# A nanobody on a glutamine amidotransferase, substitution by substitution

The target here is a type 1 glutamine amidotransferase from Weizmannia acidilactici, or possibly one domain of it. Enzymes of this family release nitrogen from glutamine for use in biosynthesis. The binder is a nanobody, a single antibody domain that grips with three loops, CDR1, CDR2 and CDR3.

Every structure and every verdict below is a structure prediction model's opinion of the interface; nothing was measured at the bench.

Target sequence: MNIETEIGWFPVRFTEESLHHPYFKTFQASPDVLHWHGDTFTIPDGAVVLASSEACKNQAFLYGTNIVAFQFHPEVTEKIFQNFLIHAKEDLQLTGTYIQNEETMHAKMPDLSEIRRQFTAFLNAFSLSR

Starting nanobody: QVQLVESGGGLVQAGGSLKVSCAASGRTSSILIMAWFRQAPGKEREFVSGIFLDGNPDYADSVKGRFTISRDNTKNTVSLQMDSLKPEDTAVYYCAAIAGFPGLGGGIILLNYWGQGTQVTVSS

Modelled complex:
Amino acid sequence: MNIETEIGWFPVRFTEESLHHPYFKTFQASPDVLHWHGDTFTIPDGAVVLASSEACKNQAFLYGTNIVAFQFHPEVTEKIFQNFLIHAKEDLQLTGTYIQNEETMHAKMPDLSEIRRQFTAFLNAFSLSR
Amino acid sequence: QVQLVESGGGLVQAGGSLKVSCAASGRTSSILIMAWFRQAPGKEREFVSGIFLDGNPDYADSVKGRFTISRDNTKNTVSLQMDSLKPEDTAVYYCAAIAGFPGLGGGIILLNYWGQGTQVTVSS
Repeated sequence: MNIETEIGWFPVRFTEESLHHPYFKTFQASPDVLHWHGDTFTIPDGAVVLASSEACKNQAFLYGTNIVAFQFHPEVTEKIFQNFLIHAKEDLQLTGTYIQNEETMHAKMPDLSEIRRQFTAFLNAFSLSR
Repeated sequence: QVQLVESGGGLVQAGGSLKVSCAASGRTSSILIMAWFRQAPGKEREFVSGIFLDGNPDYADSVKGRFTISRDNTKNTVSLQMDSLKPEDTAVYYCAAIAGFPGLGGGIILLNYWGQGTQVTVSS
């Protein structure tokens, strides 16, 4: 399992299978999303991996019908982003290929309303998933 | 963990009104969306209405203009006011929630929660 620290706005790539999945087709194929992690989750046996990035092979999985994990933060709002900057301030001292400094993160912030629309559509589909 | 309990179901005449409510307990600060689904006999469960953390409501086309969803975050309840009821609104109404929790390595884990349902019957 490849893992590099990701802090900032980077694309994830949904797999071809996920682009046709009822939950995950609500996302564009390679959205720019907020990352803030140095570790990654252990993939449970039987889980389906649905997204990756250059820095991290396991960006999303589905376990059963009712557990979804993202290694990124599709729930992000401006306030949530500011909370990361405040409460994880120590991480801003890190450097790395996939680590943006605070200035870069502000400059590269995508349209959060579009991320919100895609995530909302995902949540609606996930609610129907019975 | 999150638990959901519905109330307010019952029998009502066509054209009448009914209000169903859902109380959430447990780790309610983690709830991102609360929604109502319904399932009529012999049919698949369908979305009725949902309300997001920011208070924006959404409705299925079949209930727009007749049903109103509201959420009281201080009491962690979501309610569905159902007006101009029709016999085709007869169903078990289920409360649902999606909660988000911090992932072990970062990110977010999403879980679905469901209530047990409350019967709404609209007589013709």

Residue numbers simply count along each chain as shown, so they won't match the usual antibody schemes.

In the starting model, the nanobody's CDR3 lies alongside a target strand running from N66 to F70. Three binder residues, I108, L110 and N112, pair with it backbone to backbone, at the target's F70, V68 and N66 in turn. L110 also pushes its side chain into a greasy cluster made by the target's F70, F119, F122 and F126. Just before this stretch, the backbones of the binder's G105, G106 and G107 hydrogen-bond to the target's Q71 and H73.

The other loops face target helices. The binder's L32 in CDR1 touches the target's F119, F52 in CDR2 rests on T120, and D54 forms a salt bridge with R116. At the edge, the binder's framework residue R45 sits close to the target's R130, a pairing of like charges.

Each step below modifies the parent sequence, meaning the best design so far.

## Step 1: I109H and L110T

As a result of I109H and L110T, predicted affinity toward the target is lost, and by a wide margin. The parent sequence stays as it was.

Both positions are in CDR3. In the parent, the binder's I109 makes only light contact with the target's I67, V68 and A69, while L110 fills the greasy cluster and pairs with V68. The model can't place the variant with confidence, so there are no new contacts to read. One plausible reason is that threonine, smaller and more polar than leucine, suits an oily pocket poorly. The two changes came together, so neither can be blamed alone.

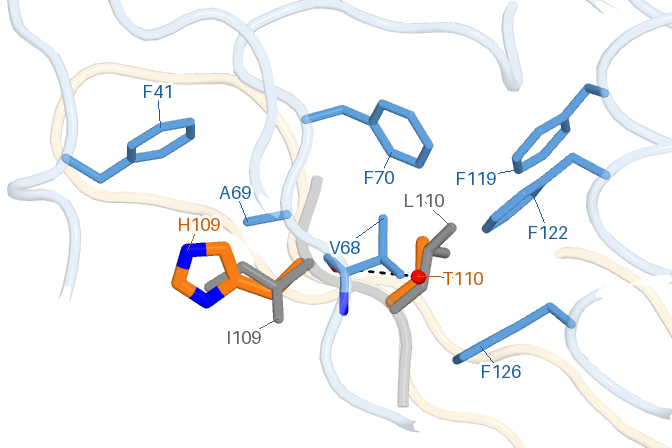
Close-up of L110T and I109H, with the old side chains in gray, the new ones in orange and target residues, including V68, F70, F119 and F122, in blue. In every panel, a dashed line is a polar contact in that particular model; the text goes by what most predictions agree on, which may be fewer bonds.

## Step 2: F52W

F52W, within the binding region of the binder, is predicted to disfavor binding to the target. The parent sequence is kept.

This CDR2 residue faces the target's helices. The original F52 rests on the target's T120. The larger W52 still touches T120 and reaches R116 as well. On contacts alone that looks like a gain, so they don't explain the poorer result. It is a useful warning that more surface touched is not always a better predicted fit.

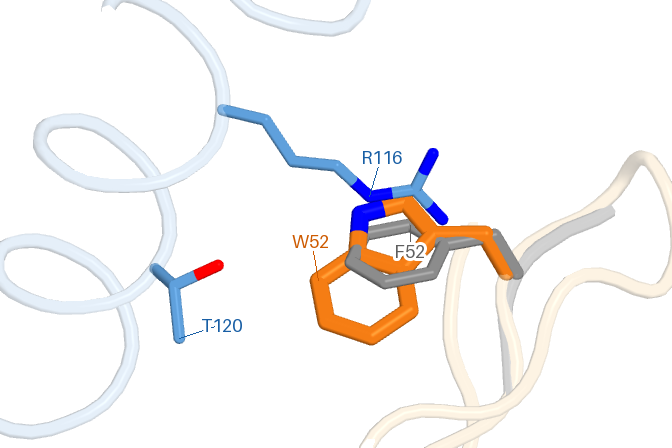
Close-up of F52W, with the old binder laid onto the new pose, beside the target's R116 and T120.

## Step 3: I33Y and G105S

Regarding the target, the variant with I33Y and G105S is predicted to be a better binder than the running best. It becomes the new parent sequence.

In CDR1, the binder's I33 only grazes the target's N124 and S127. Y33 settles against T120, L123 and N124, and its side chain hydrogen-bonds to N124. In CDR3, G105 offers only its backbone, bonded to the target's Q71. S105 keeps that bond, touches D39 and T40, and adds a side-chain hydrogen bond to the backbone of T40.

Both substitutions bring a hydroxyl group to a place where the target can hydrogen-bond with it, which probably helps. How much each one contributes is unknown.

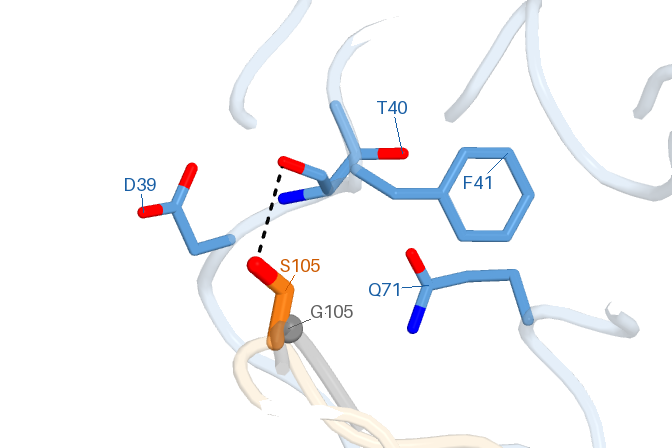
Close-up of G105S beside the target's D39, T40, F41 and Q71.

## Step 4: I108H and N112D

With I108H and N112D, the predicted association of this binder with the target seems to deteriorate badly. The parent sequence does not change.

Both residues flank L110 in CDR3. The binder's I108 lies against the target's F70 and E75. H108 keeps the backbone pairing with F70 but turns to H73 instead, touching it and hydrogen-bonding to it. N112 had used its side chain to hydrogen-bond to the backbone of F126 and to S129. D112 only touches F126.

Aspartate carries a negative charge and can't replace everything asparagine's neutral amide does, which may account for those lost bonds. The shares of the two changes can't be separated.

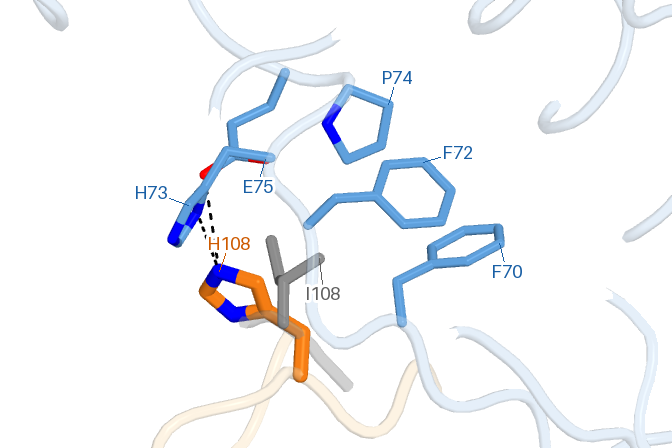
Close-up of I108H beside the target's F70, H73, P74 and E75.

## Step 5: L53S and D58V

The L53S and D58V substitutions together are predicted to enhance affinity for the target. Both are carried forward.

Both are in CDR2. Position 53 has no steady contact with the target, either as leucine or as serine. At position 58, the binder's D58 comes only lightly near the target's T120 and N124, whereas V58 sits firmly against T120.

A charged side chain pays a price when it is pressed against a protein surface without a partner, and valine avoids that. This makes D58V the easier change to explain, but L53S was never tried without it.

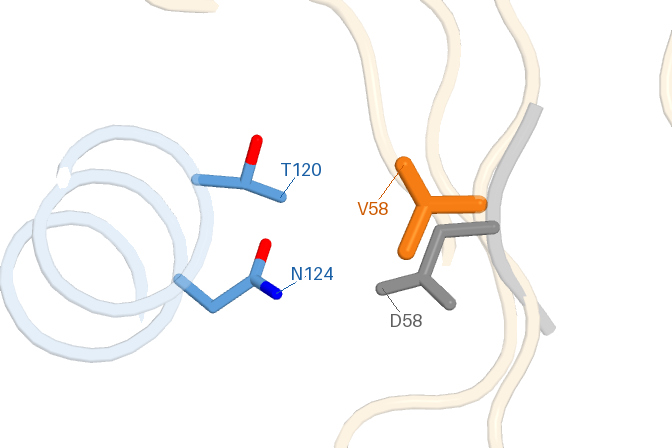
Close-up of D58V beside the target's T120 and N124.

## Step 6: L110A

As a result of L110A, predicted affinity toward the target is lost. The parent sequence stands.

This is a clean look at the centre of CDR3. The binder's L110 pairs with the target's V68 through its backbone and covers F70, F119 and F122 with its side chain. A110 keeps the backbone pairing but loses all three side-chain contacts. Its neighbors I109 and L111 pick up touches on A69 and I67, without making up the difference.

Alanine is probably just too small to fill the space. The pairing with the strand, though intact, does not rescue the design.

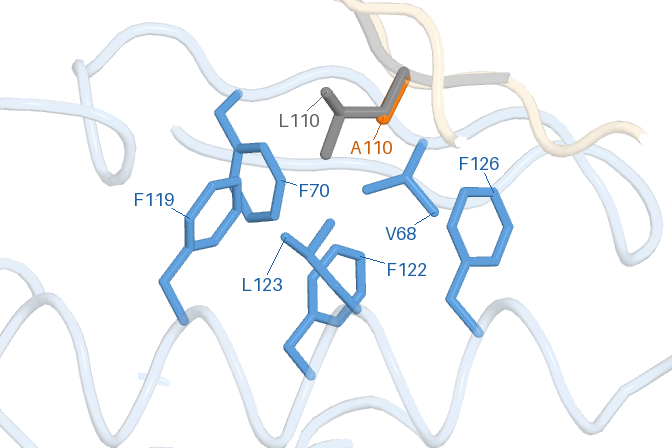
Close-up of L110A beside the target's V68, F70, F119 and F122.

## Step 7: F52N and L110F

F52N and L110F, within the binding region of the binder, are predicted to disfavor binding to the target strongly. Neither is kept.

By now the parent's F52 spans the target's R116, F119, T120 and L123. N52 gives up that broad contact for a single hydrogen bond to T120. In CDR3, F110 keeps the backbone pairing with V68 and touches more of the target than leucine did, adding V68 and F126. Nearby, the binder's G107 loses its backbone bond to H73, and I108 loses its contact with F70.

Asparagine's small, polar side chain is a likely weakness at position 52. Whether phenylalanine hurts at 110 can't be told from this pair.

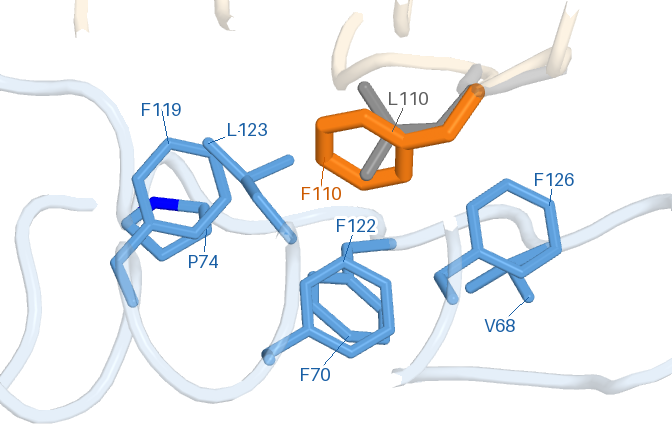
Close-up of L110F beside the target's V68, F70, F119, F122 and F126.

## Step 8: F52Y

Regarding the target, the F52Y variant is predicted to be a better binder than the running best. Y52 joins the parent sequence.

Here the change is a single hydroxyl group on the same aromatic ring. The binder's F52 touches the target's R116, F119, T120 and L123. Y52 keeps all of these except F119 and adds a side-chain hydrogen bond to T120. The binder's D54 loses its salt bridge with R116, yet the prediction still improves.

The likely benefit is that tyrosine combines an aromatic face with a polar tip, so it can cover the helix and hydrogen-bond to it too.

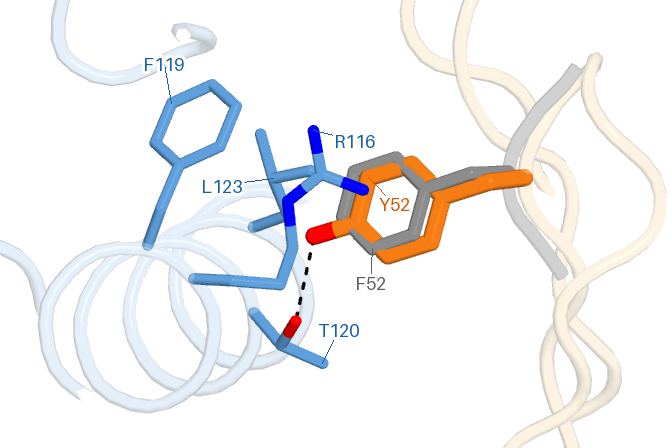
Close-up of F52Y beside the target's R116, F119, T120 and L123.

## Step 9: I98V and S105T

With I98V and S105T, the predicted association of this binder with the target seems to improve. Both enter the parent sequence.

In CDR3, the binder's V98 touches the same target residues as I98 did, L123 and F126, with a slightly smaller side chain. T105 stays against the target's D39 and T40 and keeps its backbone bond to Q71. Its side chain now hydrogen-bonds to the backbone of F41 rather than T40, and also to Q71.

Threonine keeps serine's hydroxyl and adds a methyl group, a plausible fit for a spot that offers both contact and hydrogen bonds. The contacts favor S105T as the explanation, but the pair was not split.

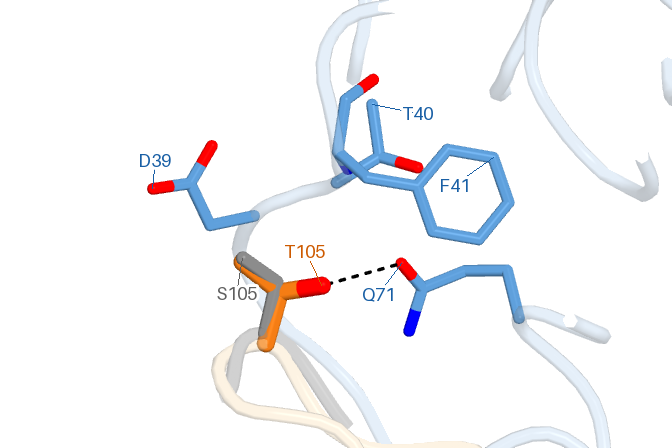
Close-up of S105T beside the target's D39, T40, F41 and Q71.

## Step 10: G106A and L110I

The G106A and L110I substitutions are predicted to reduce affinity for the target. The parent sequence is unchanged.

The binder's G106 hydrogen-bonds to the target's Q71 through its backbone. A106 loses that bond and makes only glancing contact with W36, H37, F70 and Q71. I110 still pairs with V68 and touches F70, F119 and F126, but no longer reaches F122. Further along, the binder's N112 loses its backbone pairing with N66.

Isoleucine is as greasy as leucine but branched differently, so shape may matter here. The loss at G106 is an equally good suspect.

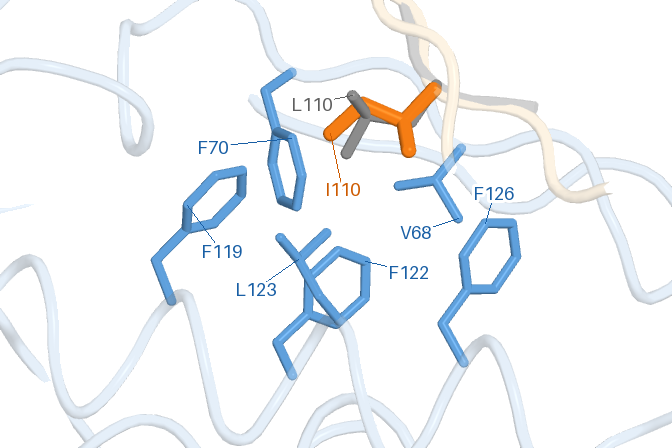
Close-up of L110I beside the target's V68, F70, F119, F122 and F126.

## Step 11: Y52I and I109T

As a result of Y52I and I109T, predicted affinity toward the target is lost. Neither substitution is retained.

The binder's Y52 touches the target's R116, F119, T120 and L123 and hydrogen-bonds to T120. I52 keeps only the contacts with T120 and L123. Position 109 hardly changes, with threonine grazing the same I67, V68 and A69 as isoleucine.

Isoleucine has neither an aromatic ring nor a hydroxyl group, which fits the losses at position 52. The contacts point there, though I109T can't be ruled out.

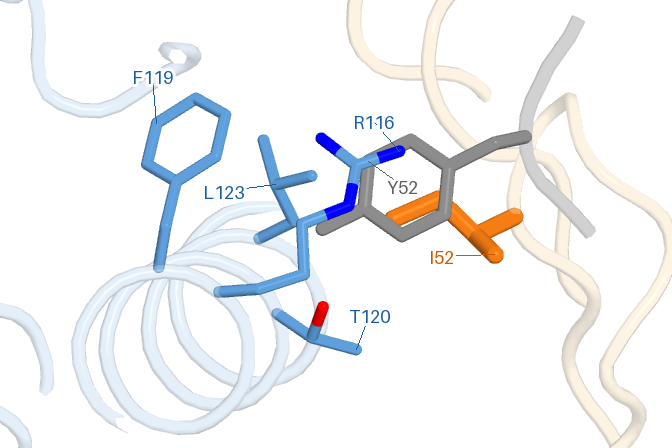
Close-up of Y52I beside the target's R116, F119, T120 and L123.

## Step 12: V58L and L110I

V58L and L110I, within the binding region of the binder, are predicted to disfavor binding to the target. The parent sequence remains.

In CDR2, L58 touches the target's T120 just as V58 did, so the extra length buys no new contact. In CDR3, I110 keeps its pairing with V68 and its hold on F70 and F126, but loses F119 and F122. The binder's N112 again loses its backbone pairing with N66.

As before, isoleucine seems to fill the greasy cluster less completely than leucine. It has yet to be tested alone, so some doubt remains.

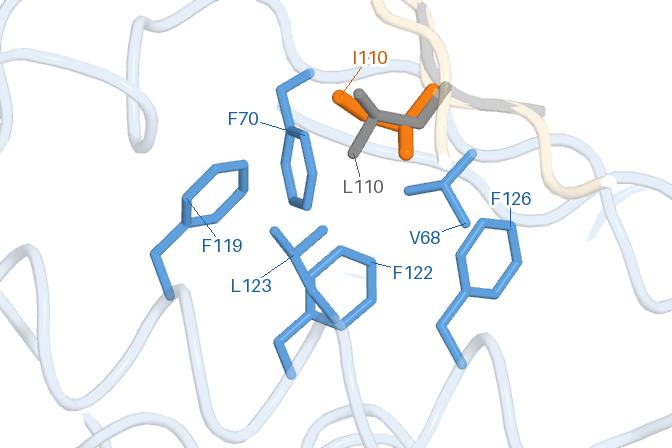
Close-up of L110I, paired here with V58L, beside the target's V68, F70, F119, F122 and F126.

## Step 13: Y33R and N112L

Regarding the target, the variant with Y33R and N112L is predicted to be a much worse binder than the running best. It is set aside.

In CDR1, R33 keeps a hydrogen bond to the target's N124 and contact with L123, but rests less fully on the helix than Y33. In CDR3, the binder's N112 pairs with the backbone of N66 and hydrogen-bonds through its side chain to the backbone of F126. L112 loses both and gains only a touch on S127.

Leucine's side chain can't form hydrogen bonds, a likely part of the cost. The binder's D54 regains its salt bridge with R116, which is not enough to offset the damage.

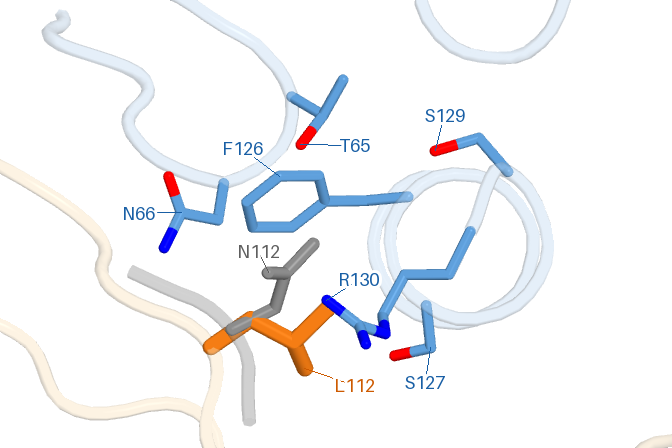
Close-up of N112L beside the target's N66, F126, S127 and S129.

## Step 14: Y52N

With Y52N, the predicted association of this binder with the target seems to deteriorate. Y52 stays.

This isolates asparagine at position 52. N52 keeps the hydrogen bond to the target's T120 but loses the side-chain contact with R116, F119, T120 and L123. The binder's V58 also comes away from T120, while D54 recovers its salt bridge with R116.

The hydrogen bond alone appears not to be enough. Asparagine lacks the broad aromatic surface that tyrosine lays across the helix.

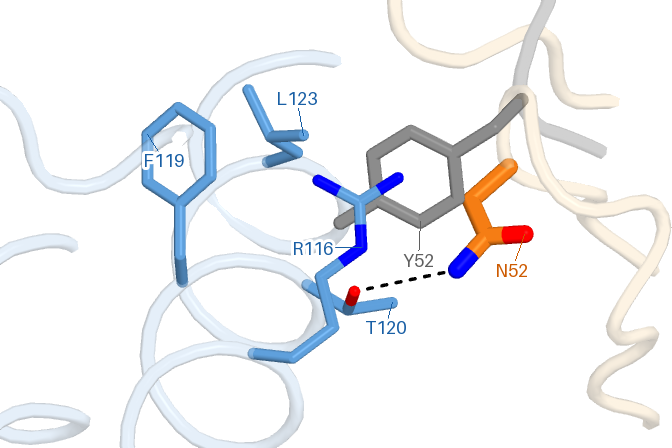
Close-up of Y52N beside the target's R116, F119, T120 and L123.

## Step 15: N56F and I108S

The N56F and I108S substitutions are predicted to reduce affinity for the target. The parent sequence holds its place.

The binder's N56, in CDR2, has no steady contact, and F56 gains one with the target's R116. In CDR3, S108 keeps its backbone pairing with F70, but its side chain gives up F70, P74 and E75. The backbone bonds from the binder's G106 to Q71, G107 to H73 and N112 to N66 disappear too.

Serine is small and polar, so it probably covers this patch less well than isoleucine. N56F may have played a part as well.

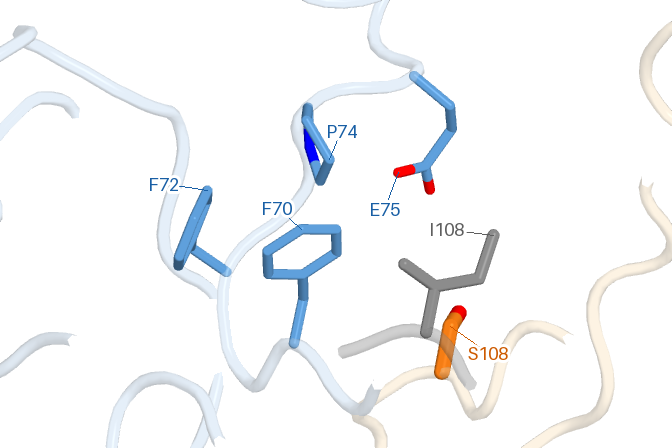
Close-up of I108S beside the target's F70, P74 and E75.

## Step 16: Y33M and L110Q

As a result of Y33M and L110Q, predicted affinity toward the target is lost by a wide margin. The parent sequence is retained.

The binder's Y33 touches the target's L123 and N124 and hydrogen-bonds to N124, while L110 occupies the cluster of F70, F119, F122 and F126. The model has no confident placement for this variant, so its contacts can't be compared. Glutamine's polar amide is a plausible misfit among those aromatic rings, but methionine at position 33 changed at the same time.

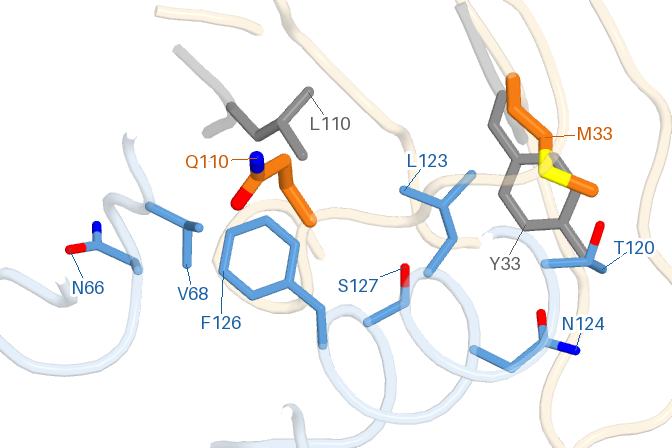
Close-up of L110Q and Y33M, with the variant laid onto the earlier design's pose, beside the target's V68, L123, N124 and F126.

## Step 17: G106I and N112L

G106I and N112L, within the binding region of the binder, are predicted to disfavor binding to the target strongly. Neither goes forward.

The binder's I106 touches the target's F41 but loses the backbone bond that G106 made to Q71. The neighboring T105 loses its side-chain bond to Q71 as well. L112 this time keeps its backbone pairing with N66, but still lacks the side-chain bond to the backbone of F126.

A bulky side chain where glycine had none probably disturbs this tight stretch of loop. The two changes can't be weighed separately.

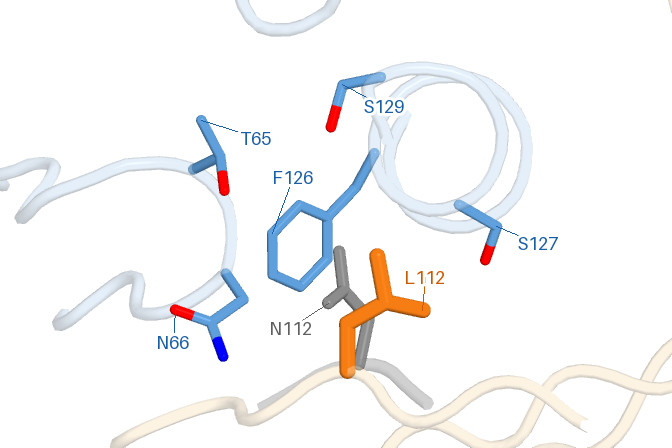
Close-up of N112L, paired here with G106I, beside the target's N66, F126, S127 and S129.

## Step 18: I108Y and N112L

Regarding the target, the variant with I108Y and N112L is predicted to be a much worse binder than the running best. The parent sequence is left as it was.

The binder's Y108 keeps its backbone pairing with F70, stays against F70 and E75, and adds a hydrogen bond to E75, though it leaves P74. L112 loses both the pairing with N66 and the side-chain bond to the backbone of F126. Contacts from the binder's L32, F37 and V98 to the target's helices also drop out.

The new bond at position 108 does not make up for the rest. The missing polar side chain at 112 is a reasonable suspect, not a proven one.

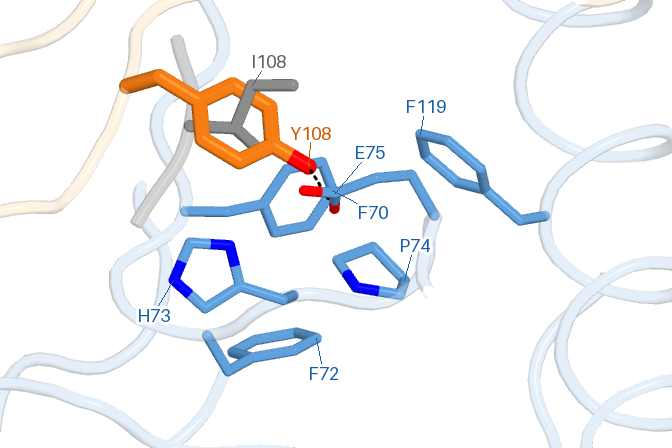
Close-up of I108Y beside the target's F70, H73, P74 and E75.

## The best design

The best predicted design is the parent sequence that emerged from step 9. It differs from the start by I33Y, F52Y, L53S, D58V, I98V and G105T, and is predicted to bind far better than the starting nanobody.

Final nanobody: QVQLVESGGGLVQAGGSLKVSCAASGRTSSILYMAWFRQAPGKEREFVSGIYSDGNPVYADSVKGRFTISRDNTKNTVSLQMDSLKPEDTAVYYCAAVAGFPGLTGGIILLNYWGQGTQVTVSS

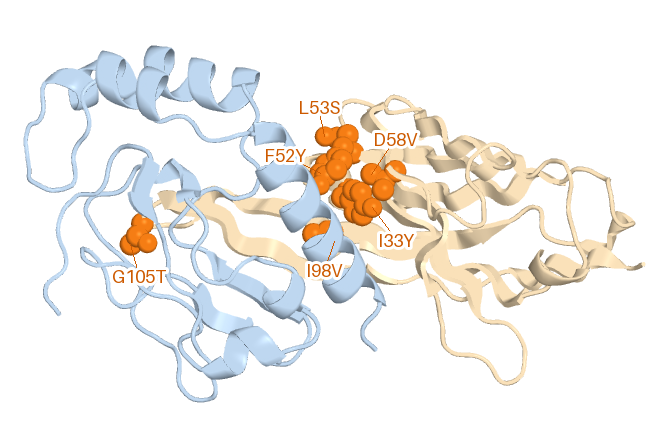
The whole final complex, with the target in pale blue, the binder in pale orange and the side chains that differ from the start as orange spheres.

## What this target wants from a binder

The predictions favor a CDR3 that lies along the target's N66 to F70 strand and plants a leucine at its centre. At position 110, alanine alone was worse, and isoleucine, phenylalanine, threonine and glutamine all did worse in pairs. Backbone pairing with V68 is not sufficient; the greasy cluster of F70, F119, F122 and F126 appears to want a side chain of leucine's size and shape.

Position 52 favors tyrosine, an aromatic ring with a hydroxyl group, against the helix around T120. Phenylalanine was weaker, tryptophan weaker still, and asparagine lost out when tested alone. Isoleucine also fell short, though in a pair.

Around these anchors the evidence is less direct, because the changes came in pairs. The predictions favor keeping asparagine at 112, isoleucine at 108 and glycine at 106, since every pair that altered them did worse. They also favor tyrosine at 33, a small side chain with a hydroxyl group at 105, and valine at 58 and 98.

What to avoid follows from this: polar or undersized side chains in the greasy cluster, bulk at the glycine, and the loss of asparagine's hydrogen bonds at 112. Nor should one attractive contact be trusted too far. The salt bridge between the binder's D54 and the target's R116 vanished in a better design and returned in several worse ones, so on these predictions it is no substitute for a well-filled interface.